User: The target is a nucleoid-associated protein from Psychroflexus, SAMN05444278_101575, or possibly one domain of it.

Target sequence: MFGDMMGMMGKLKETQAKVEETKKRLDSVSISEQSNDSLLKVVVSANREIKTIEIDDELLKDKDQLEDYLIVTLNRAIKKATEVNEAEISAVAKNGLPDIPGLTS

The starting design is a 75-residue minibinder: SEEEEEIEEIEELMKEMRRIVRRILRLMGLDVDPDVVFEYLIEQLAGDDDEAVRIAQERFSKIVREEAKKREKRA

Where does it sit?

Model: Its first two helices lie against a largely nonpolar site: the target's methionine-rich helical stretch from Phe2 to Lys23, a later helix bearing Ile89 and Ala93, and the loop from Leu97 to Leu103. All structures and binding effects here are calculated, and only experiments could confirm them.

User: The starting design is the first parent. What happens with Glu9→Asp, Met17→Arg and Leu45→Tyr together?

Model: Glu9 and Met17, on the binder's first helix, touch target Phe2 and target Met8, Met9 and Leu12, respectively. Leu45, on the second, meets target Asp4, Met5 and Met8. Computed binding goes down sharply, and the variant has no reliable placement. A charged arginine among nonpolar residues is a plausible cause, but the three effects cannot be separated.

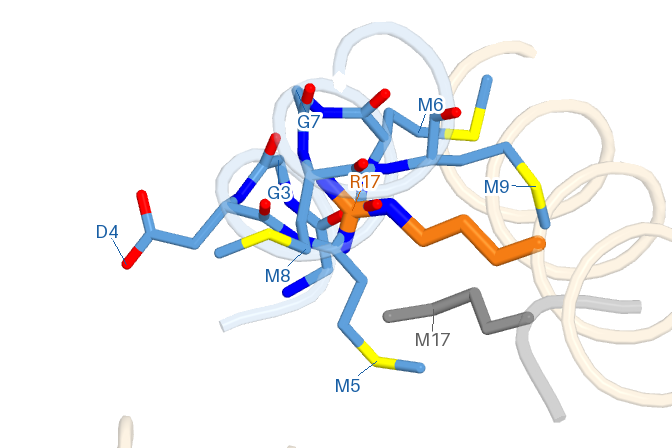
Met17→Arg overlaid on the parent's pose near target Met5, Met8 and Met9, with the old side chain gray, the new one orange and target residues blue. These views use one predicted model apiece and draw its polar contacts as dashes; the text counts only contacts that most of the models share.

User: How about Met17→Leu, Ile20→Asp and Leu41→Phe?

Model: Met17 lies on the target's Met8, Met9 and Leu12, Ile20 on its Leu12, Lys13 and Gln16, and second-helix Leu41 on its Met8, Leu12 and Pro98. Computed binding goes far down, leaving the pose uncertain. Burying aspartate's charge could be costly, as could crowding by the phenylalanine ring.

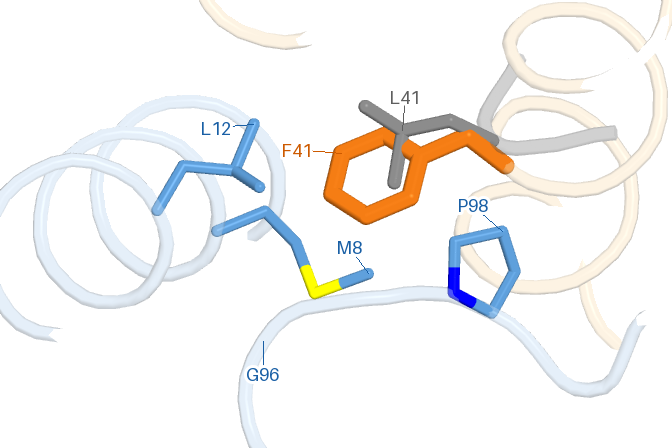
Leu41→Phe with target Met8, Leu12 and Pro98.

User: What does Leu27→Arg do?

Model: Leu27, late in the first helix, rests against target Val19, Glu20 and Lys23, with a backbone hydrogen bond to that lysine. This replacement sends computed binding steeply down. No dependable pose emerges to explain it, though this parent may rely on the leucine's nonpolar packing.

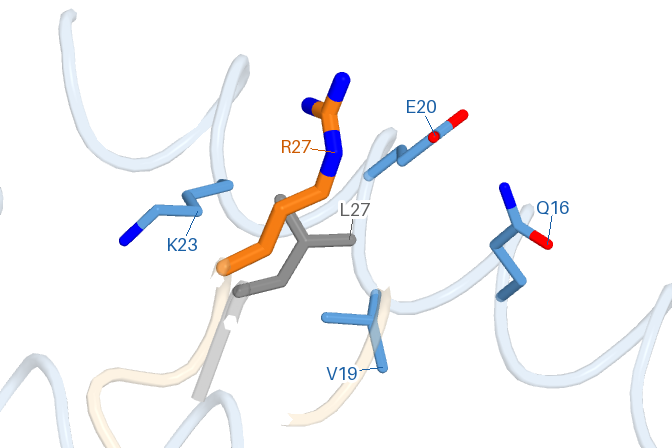
Leu27→Arg overlaid on the parent's pose, with target Val19, Glu20 and Lys23.

User: And Met14→Lys?

Model: Met14, in the first helix, only grazes target Met5. Computed binding goes down. The lysine does lie against Met5, and binder Tyr40 gains a hydrogen bond to the backbone of target Asp99, but binder Val37 loses target Ile100 and binder Leu41 loses target Met8. A charge may be unwelcome beside this greasy patch.

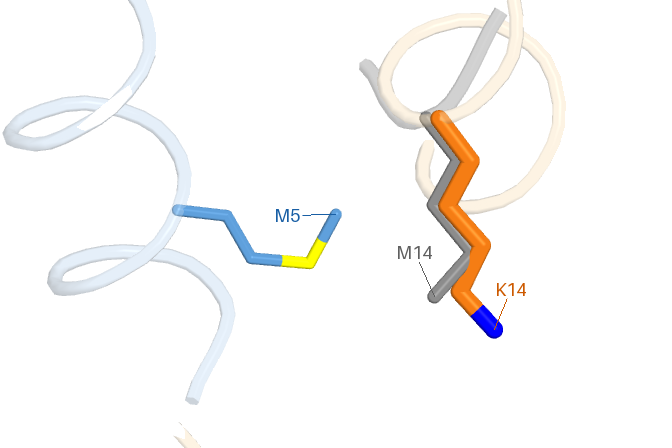
Met14→Lys beside target Met5.

User: What about Lys15→Leu next door?

Model: Lys15 has no lasting contact with the target. Computed binding stays about level, so the starting design remains the parent. The leucine finds no partner either. Binder Val37 and Leu41 lose the same contacts as in the previous variant, so those losses alone probably do not explain that drop.

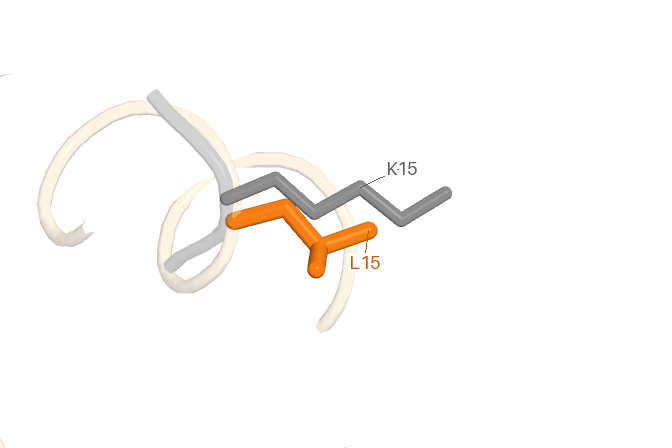
Lys15→Leu, with no target residue near enough to draw.

User: Suppose Leu13→Met, Ile20→Leu and Met28→Ala come together?

Model: All are on the first helix. Leu13 touches the target's Phe2, Met5 and Met6, Ile20 its Leu12, Lys13 and Gln16, and Met28 its Ile89, Ala93 and Leu97. Computed binding goes up, and this variant becomes the parent.

Met13 keeps the old partners and adds target Met9, while Leu20 trades target Gln16 for Met9. Ala28 only brushes the target. Binder Met17 gains target Met5 and binder Ile24 gains target Ala93, while binder Leu27 stops packing against target Val19 and Lys23. Flexible methionine may fit the nonpolar surface better, and the small alanine may let the helix settle, but no replacement can be credited individually.

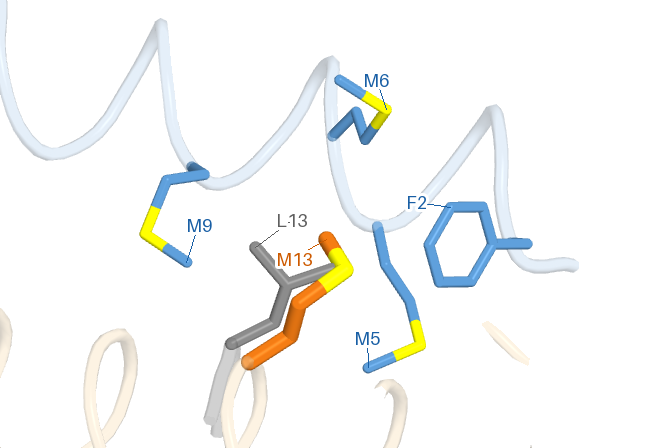
Leu13→Met among target Phe2, Met5, Met6 and Met9.

User: Does Ala75→Gln matter?

Model: Ala75 is the binder's last residue and has no steady partner on the target. Computed binding is essentially unchanged. Glutamine makes no steady contact either, as suits a tail outside the interface.

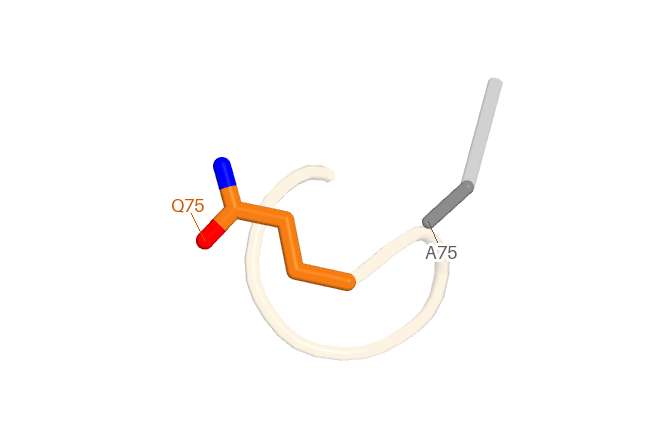
Ala75→Gln, with the parent overlaid on the variant's pose and no target residue nearby.

User: What comes of Glu16→Lys, Arg23→Trp and Val32→Leu?

Model: On the binder's first helix, Glu16 contacts target Met9 and Arg23 contacts target Gln16. Val32, in the following loop, skims target Leu103. Computed binding goes down a long way.

Lys16 hardly reaches Met9, Trp23 lies on target Gln16 and Val19, and Leu32 still only skims Leu103. Binder Leu20, Ile24 and Leu27 lose target Lys13, Gln16 and Glu20, respectively, although Leu27 finds other partners. The bulky ring or the charge reversal may shift the helix.

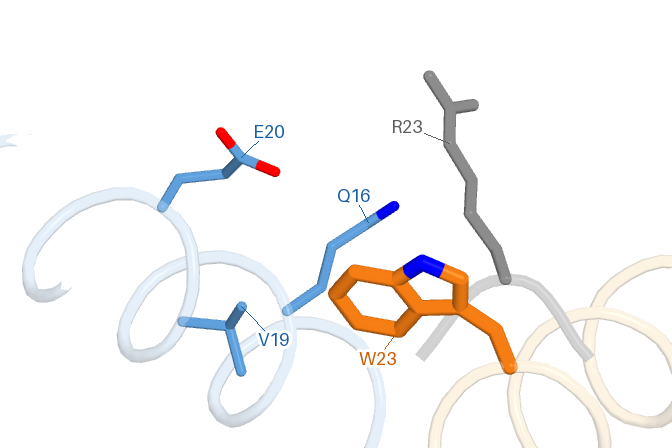
Arg23→Trp with target Gln16, Val19 and Glu20.

User: How does Leu45→Lys fare?

Model: Leu45 covers target Asp4, Met5 and Met8 from the second helix. With lysine there, computed binding goes down. It keeps only Met8 and forms no salt bridge with Asp4, which suggests that nonpolar coverage is worth more here than an opposite charge.

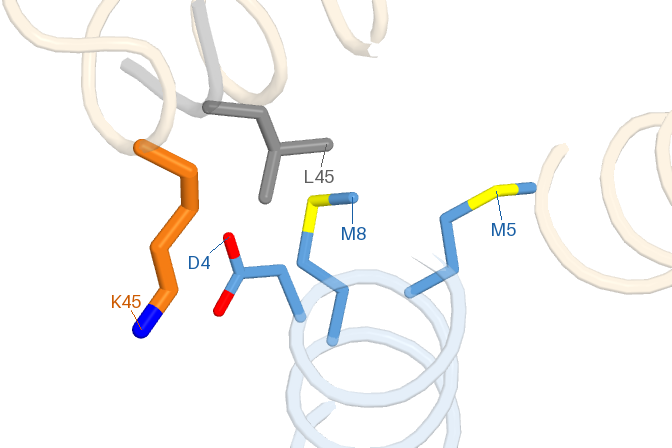
Leu45→Lys near target Asp4, Met5 and Met8.

User: And Leu25→Val?

Model: Leu25, on the first helix, makes glancing contact with target Leu97. Computed binding holds steady. The shorter valine loses that contact, which was probably too marginal to matter, and nearby contacts reshuffle to little net effect.

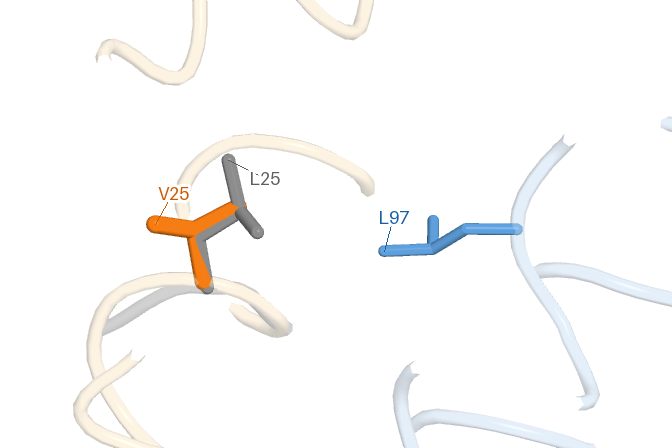
Leu25→Val beside target Leu97.

User: What about Leu45→Val?

Model: The leucine's partners are again target Asp4, Met5 and Met8. Computed binding hardly moves. Valine keeps them all despite being smaller, so nonpolar character seems more important than leucine's full length.

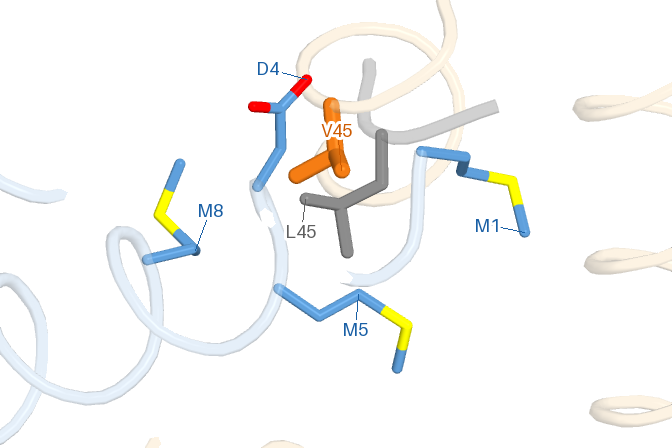
Leu45→Val with target Met1, Asp4, Met5 and Met8.

User: What does Glu9→Met do?

Model: In this parent, Glu9 only just reaches target Phe2. Computed binding stays much the same. Methionine settles against the ring, but binder Val37 and Tyr40 lose target Pro98, so gains and losses may cancel.

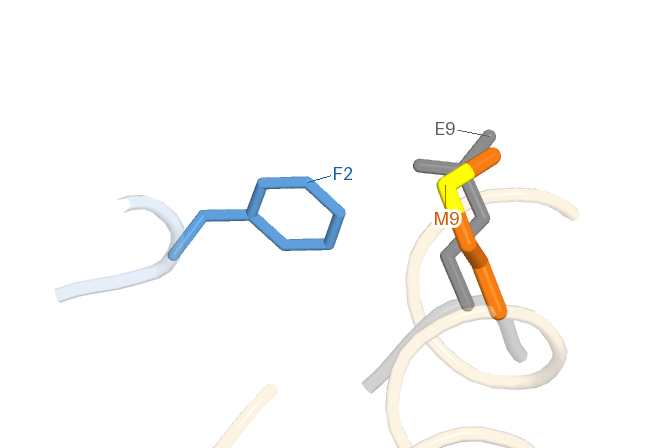
Glu9→Met next to target Phe2.

User: And Arg23→Met?

Model: Binder Arg23 leans on target Gln16. There is no real change in computed binding. Methionine makes the same contact, suggesting that the long side chain supplies the packing and the charge is dispensable.

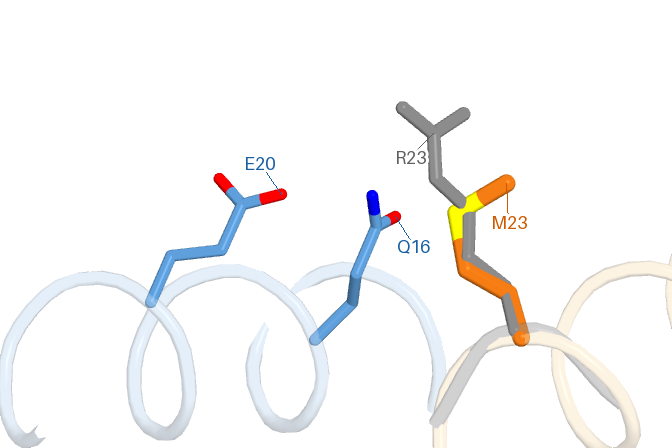
Arg23→Met near target Gln16 and Glu20.

User: What happens with Ala56→Leu?

Model: Ala56, on the binder's third helix, scarcely reaches target Met1. Computed binding goes up, making this variant the parent. Leucine now packs against Met1, and binder Gln44 gains target Met8. The larger nonpolar side chain probably fills space that alanine leaves open, extending the interface to the target's first residue.

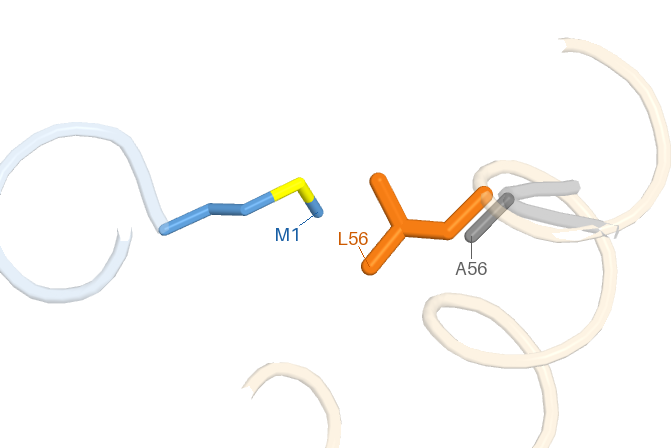
Ala56→Leu beside target Met1.

User: What does Leu27→Arg do in this parent?

Model: Here Leu27 touches target Glu20 and keeps its backbone hydrogen bond to target Lys23. Computed binding is about the same, so leucine stays. Arginine retains the hydrogen bond and forms a salt bridge with Glu20, but sits near the like charge of Lys23, which may offset it.

The same replacement is very damaging in the starting design, where leucine also packs on target Val19 and Lys23. With that packing already gone, there may be less to lose.

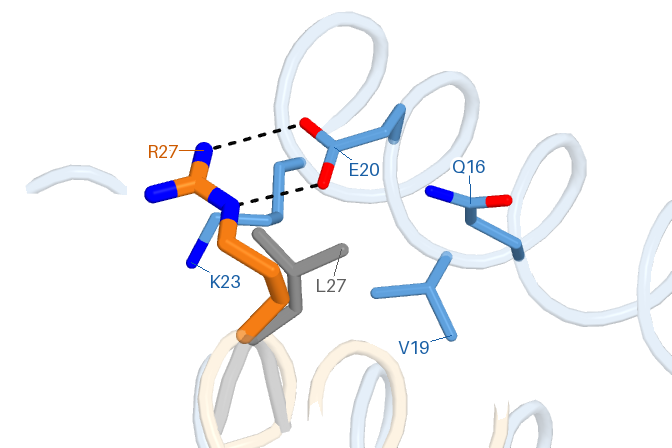
Leu27→Arg with target Gln16, Val19, Glu20 and Lys23.

User: How about Met17→Leu, Tyr40→Trp and Ala46→Pro?

Model: Met17 sits among target Met5, Met8, Met9 and Leu12. On the binder's second helix, Tyr40 lies against target Pro98, Ile100 and Pro101, while Ala46 has no regular partner. Computed binding goes down heavily.

Leu17 keeps only Met8 and Met9, Trp40 adds target Asp99, and Pro46 touches target Asp4. Binder Met13, Val21 and Ile24 lose target Met9, Leu12 and Leu97, respectively. Proline cannot donate a backbone hydrogen bond and may distort the helix beside binder Leu45.

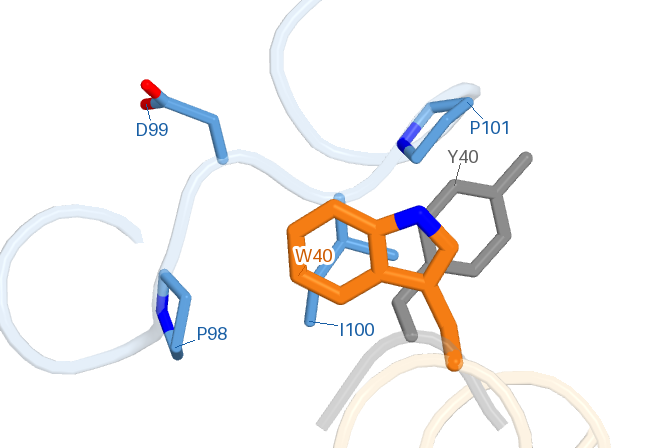
Tyr40→Trp against target Pro98, Asp99, Ile100 and Pro101.

User: And Met17→Leu and Tyr40→Trp with Glu43→Arg?

Model: Met17 and Tyr40 start with the partners just described, and Glu43, on the second helix, has none. Computed binding shows little change, and the parent is kept. Leu17 holds target Met5, Met8 and Met9 but not Leu12, Trp40 keeps tyrosine's partners, and Arg43 makes no steady contact.

The two shared replacements therefore look tolerable, which points to Pro46 as the likely problem in the previous variant. It also shifts suspicion for the earlier Leu17 variant toward binder Asp20 or Phe41.

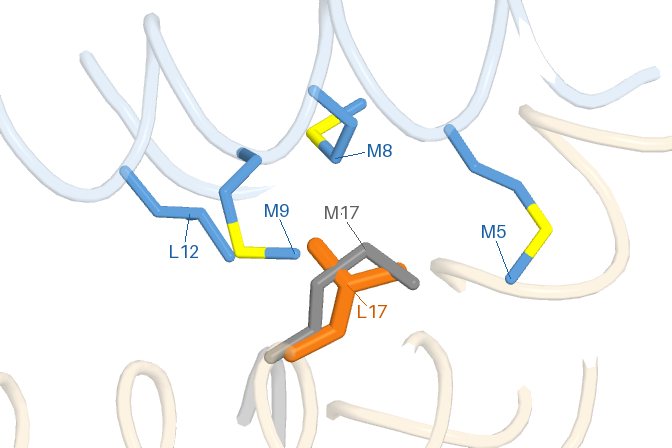
Met17→Leu among target Met5, Met8, Met9 and Leu12.

User: What about Leu25→Tyr, Leu30→Asp and Val37→Trp?

Model: Leu25 brushes target Leu97, Leu30 in the binder's loop rests on target Lys94, and second-helix Val37 meets target Pro98 and Ile100. Computed binding goes sharply down.

Tyr25 packs against Leu97 and Trp37 adds target Leu103, but Asp30 has no steady contact. Binder Leu27 loses target Glu20 and its hydrogen bond to target Lys23, and binder Tyr40 loses target Pro98. The large rings may wedge this end apart, or the loss of Leu30 may loosen it.

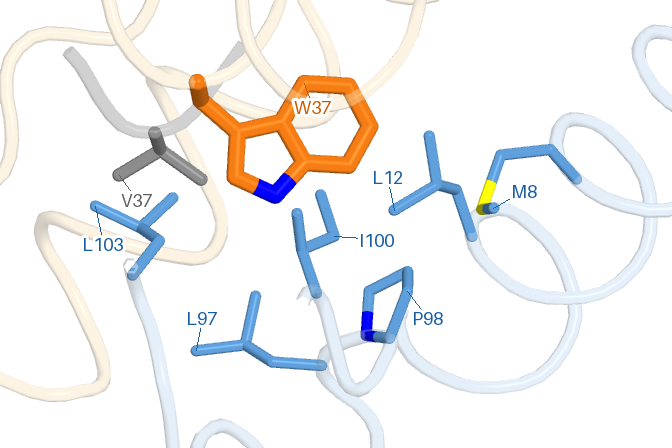
Val37→Trp near target Leu97, Pro98, Ile100 and Leu103.

User: And Leu45→Ile?

Model: Leu45 still lies across target Asp4, Met5 and Met8. Computed binding remains level. Isoleucine preserves those contacts, as valine does, consistent with a position that accepts several aliphatic shapes.

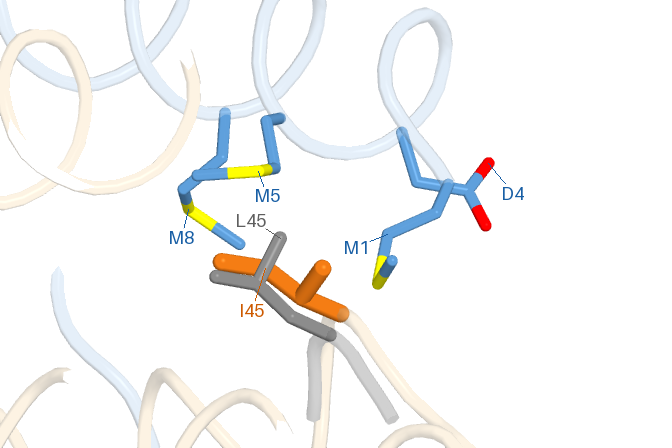
Leu45→Ile with target Met1, Asp4, Met5 and Met8.

User: Which design comes out best overall?

Model: The one carrying Leu13→Met, Ile20→Leu, Met28→Ala and Ala56→Leu. Its computed binding is up on the starting design, and its interface is predicted with confidence.

Its sequence is: SEEEEEIEEIEEMMKEMRRLVRRILRLAGLDVDPDVVFEYLIEQLAGDDDEAVRILQERFSKIVREEAKKREKRA

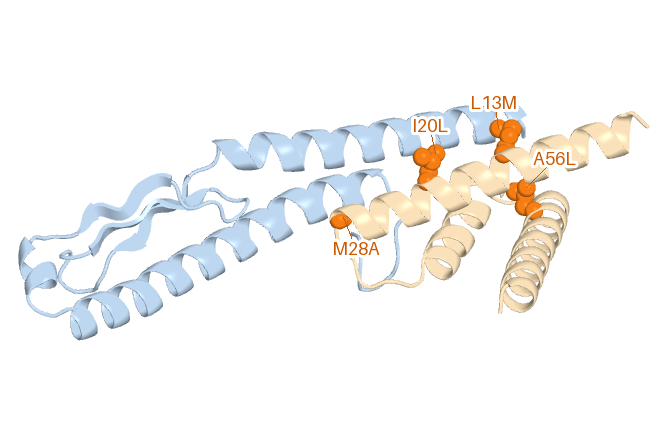
The whole final complex, with the target pale blue, the binder pale orange and the side chains that differ from the start as orange spheres.

User: What does this target want from a binder?

Model: The predictions favor a continuous nonpolar face. On the binder's first helix, Met13, Met17, Leu20, Val21 and Ile24 cover the target from Phe2 to Gln16, with leucine apparently acceptable at 17. Met13 and Leu20 are supported only as a set with the small Ala28.

Binder Val37 and an aromatic residue at 40 meet the target's loop around Pro98 and Ile100, and binder Leu41 lies on target Met8 and Leu12. Binder position 45 suits leucine, valine or isoleucine, and leucine at 56 does better than alanine against target Met1. Individual replacements at binder positions 9, 15, 23, 25 and 75 make little difference, while tolerance of arginine at 27 depends on the parent.

The predictions argue against lysine at 14 or 45 and probably proline at 46. Charges at 17, 20 or 30 and large rings at 23, 25, 37, 41 or 45 also call for caution, though they appear only in combinations. Added contacts alone do not ensure better predicted binding, and the favored side chains are those that extend the nonpolar packing while leaving most of it in place.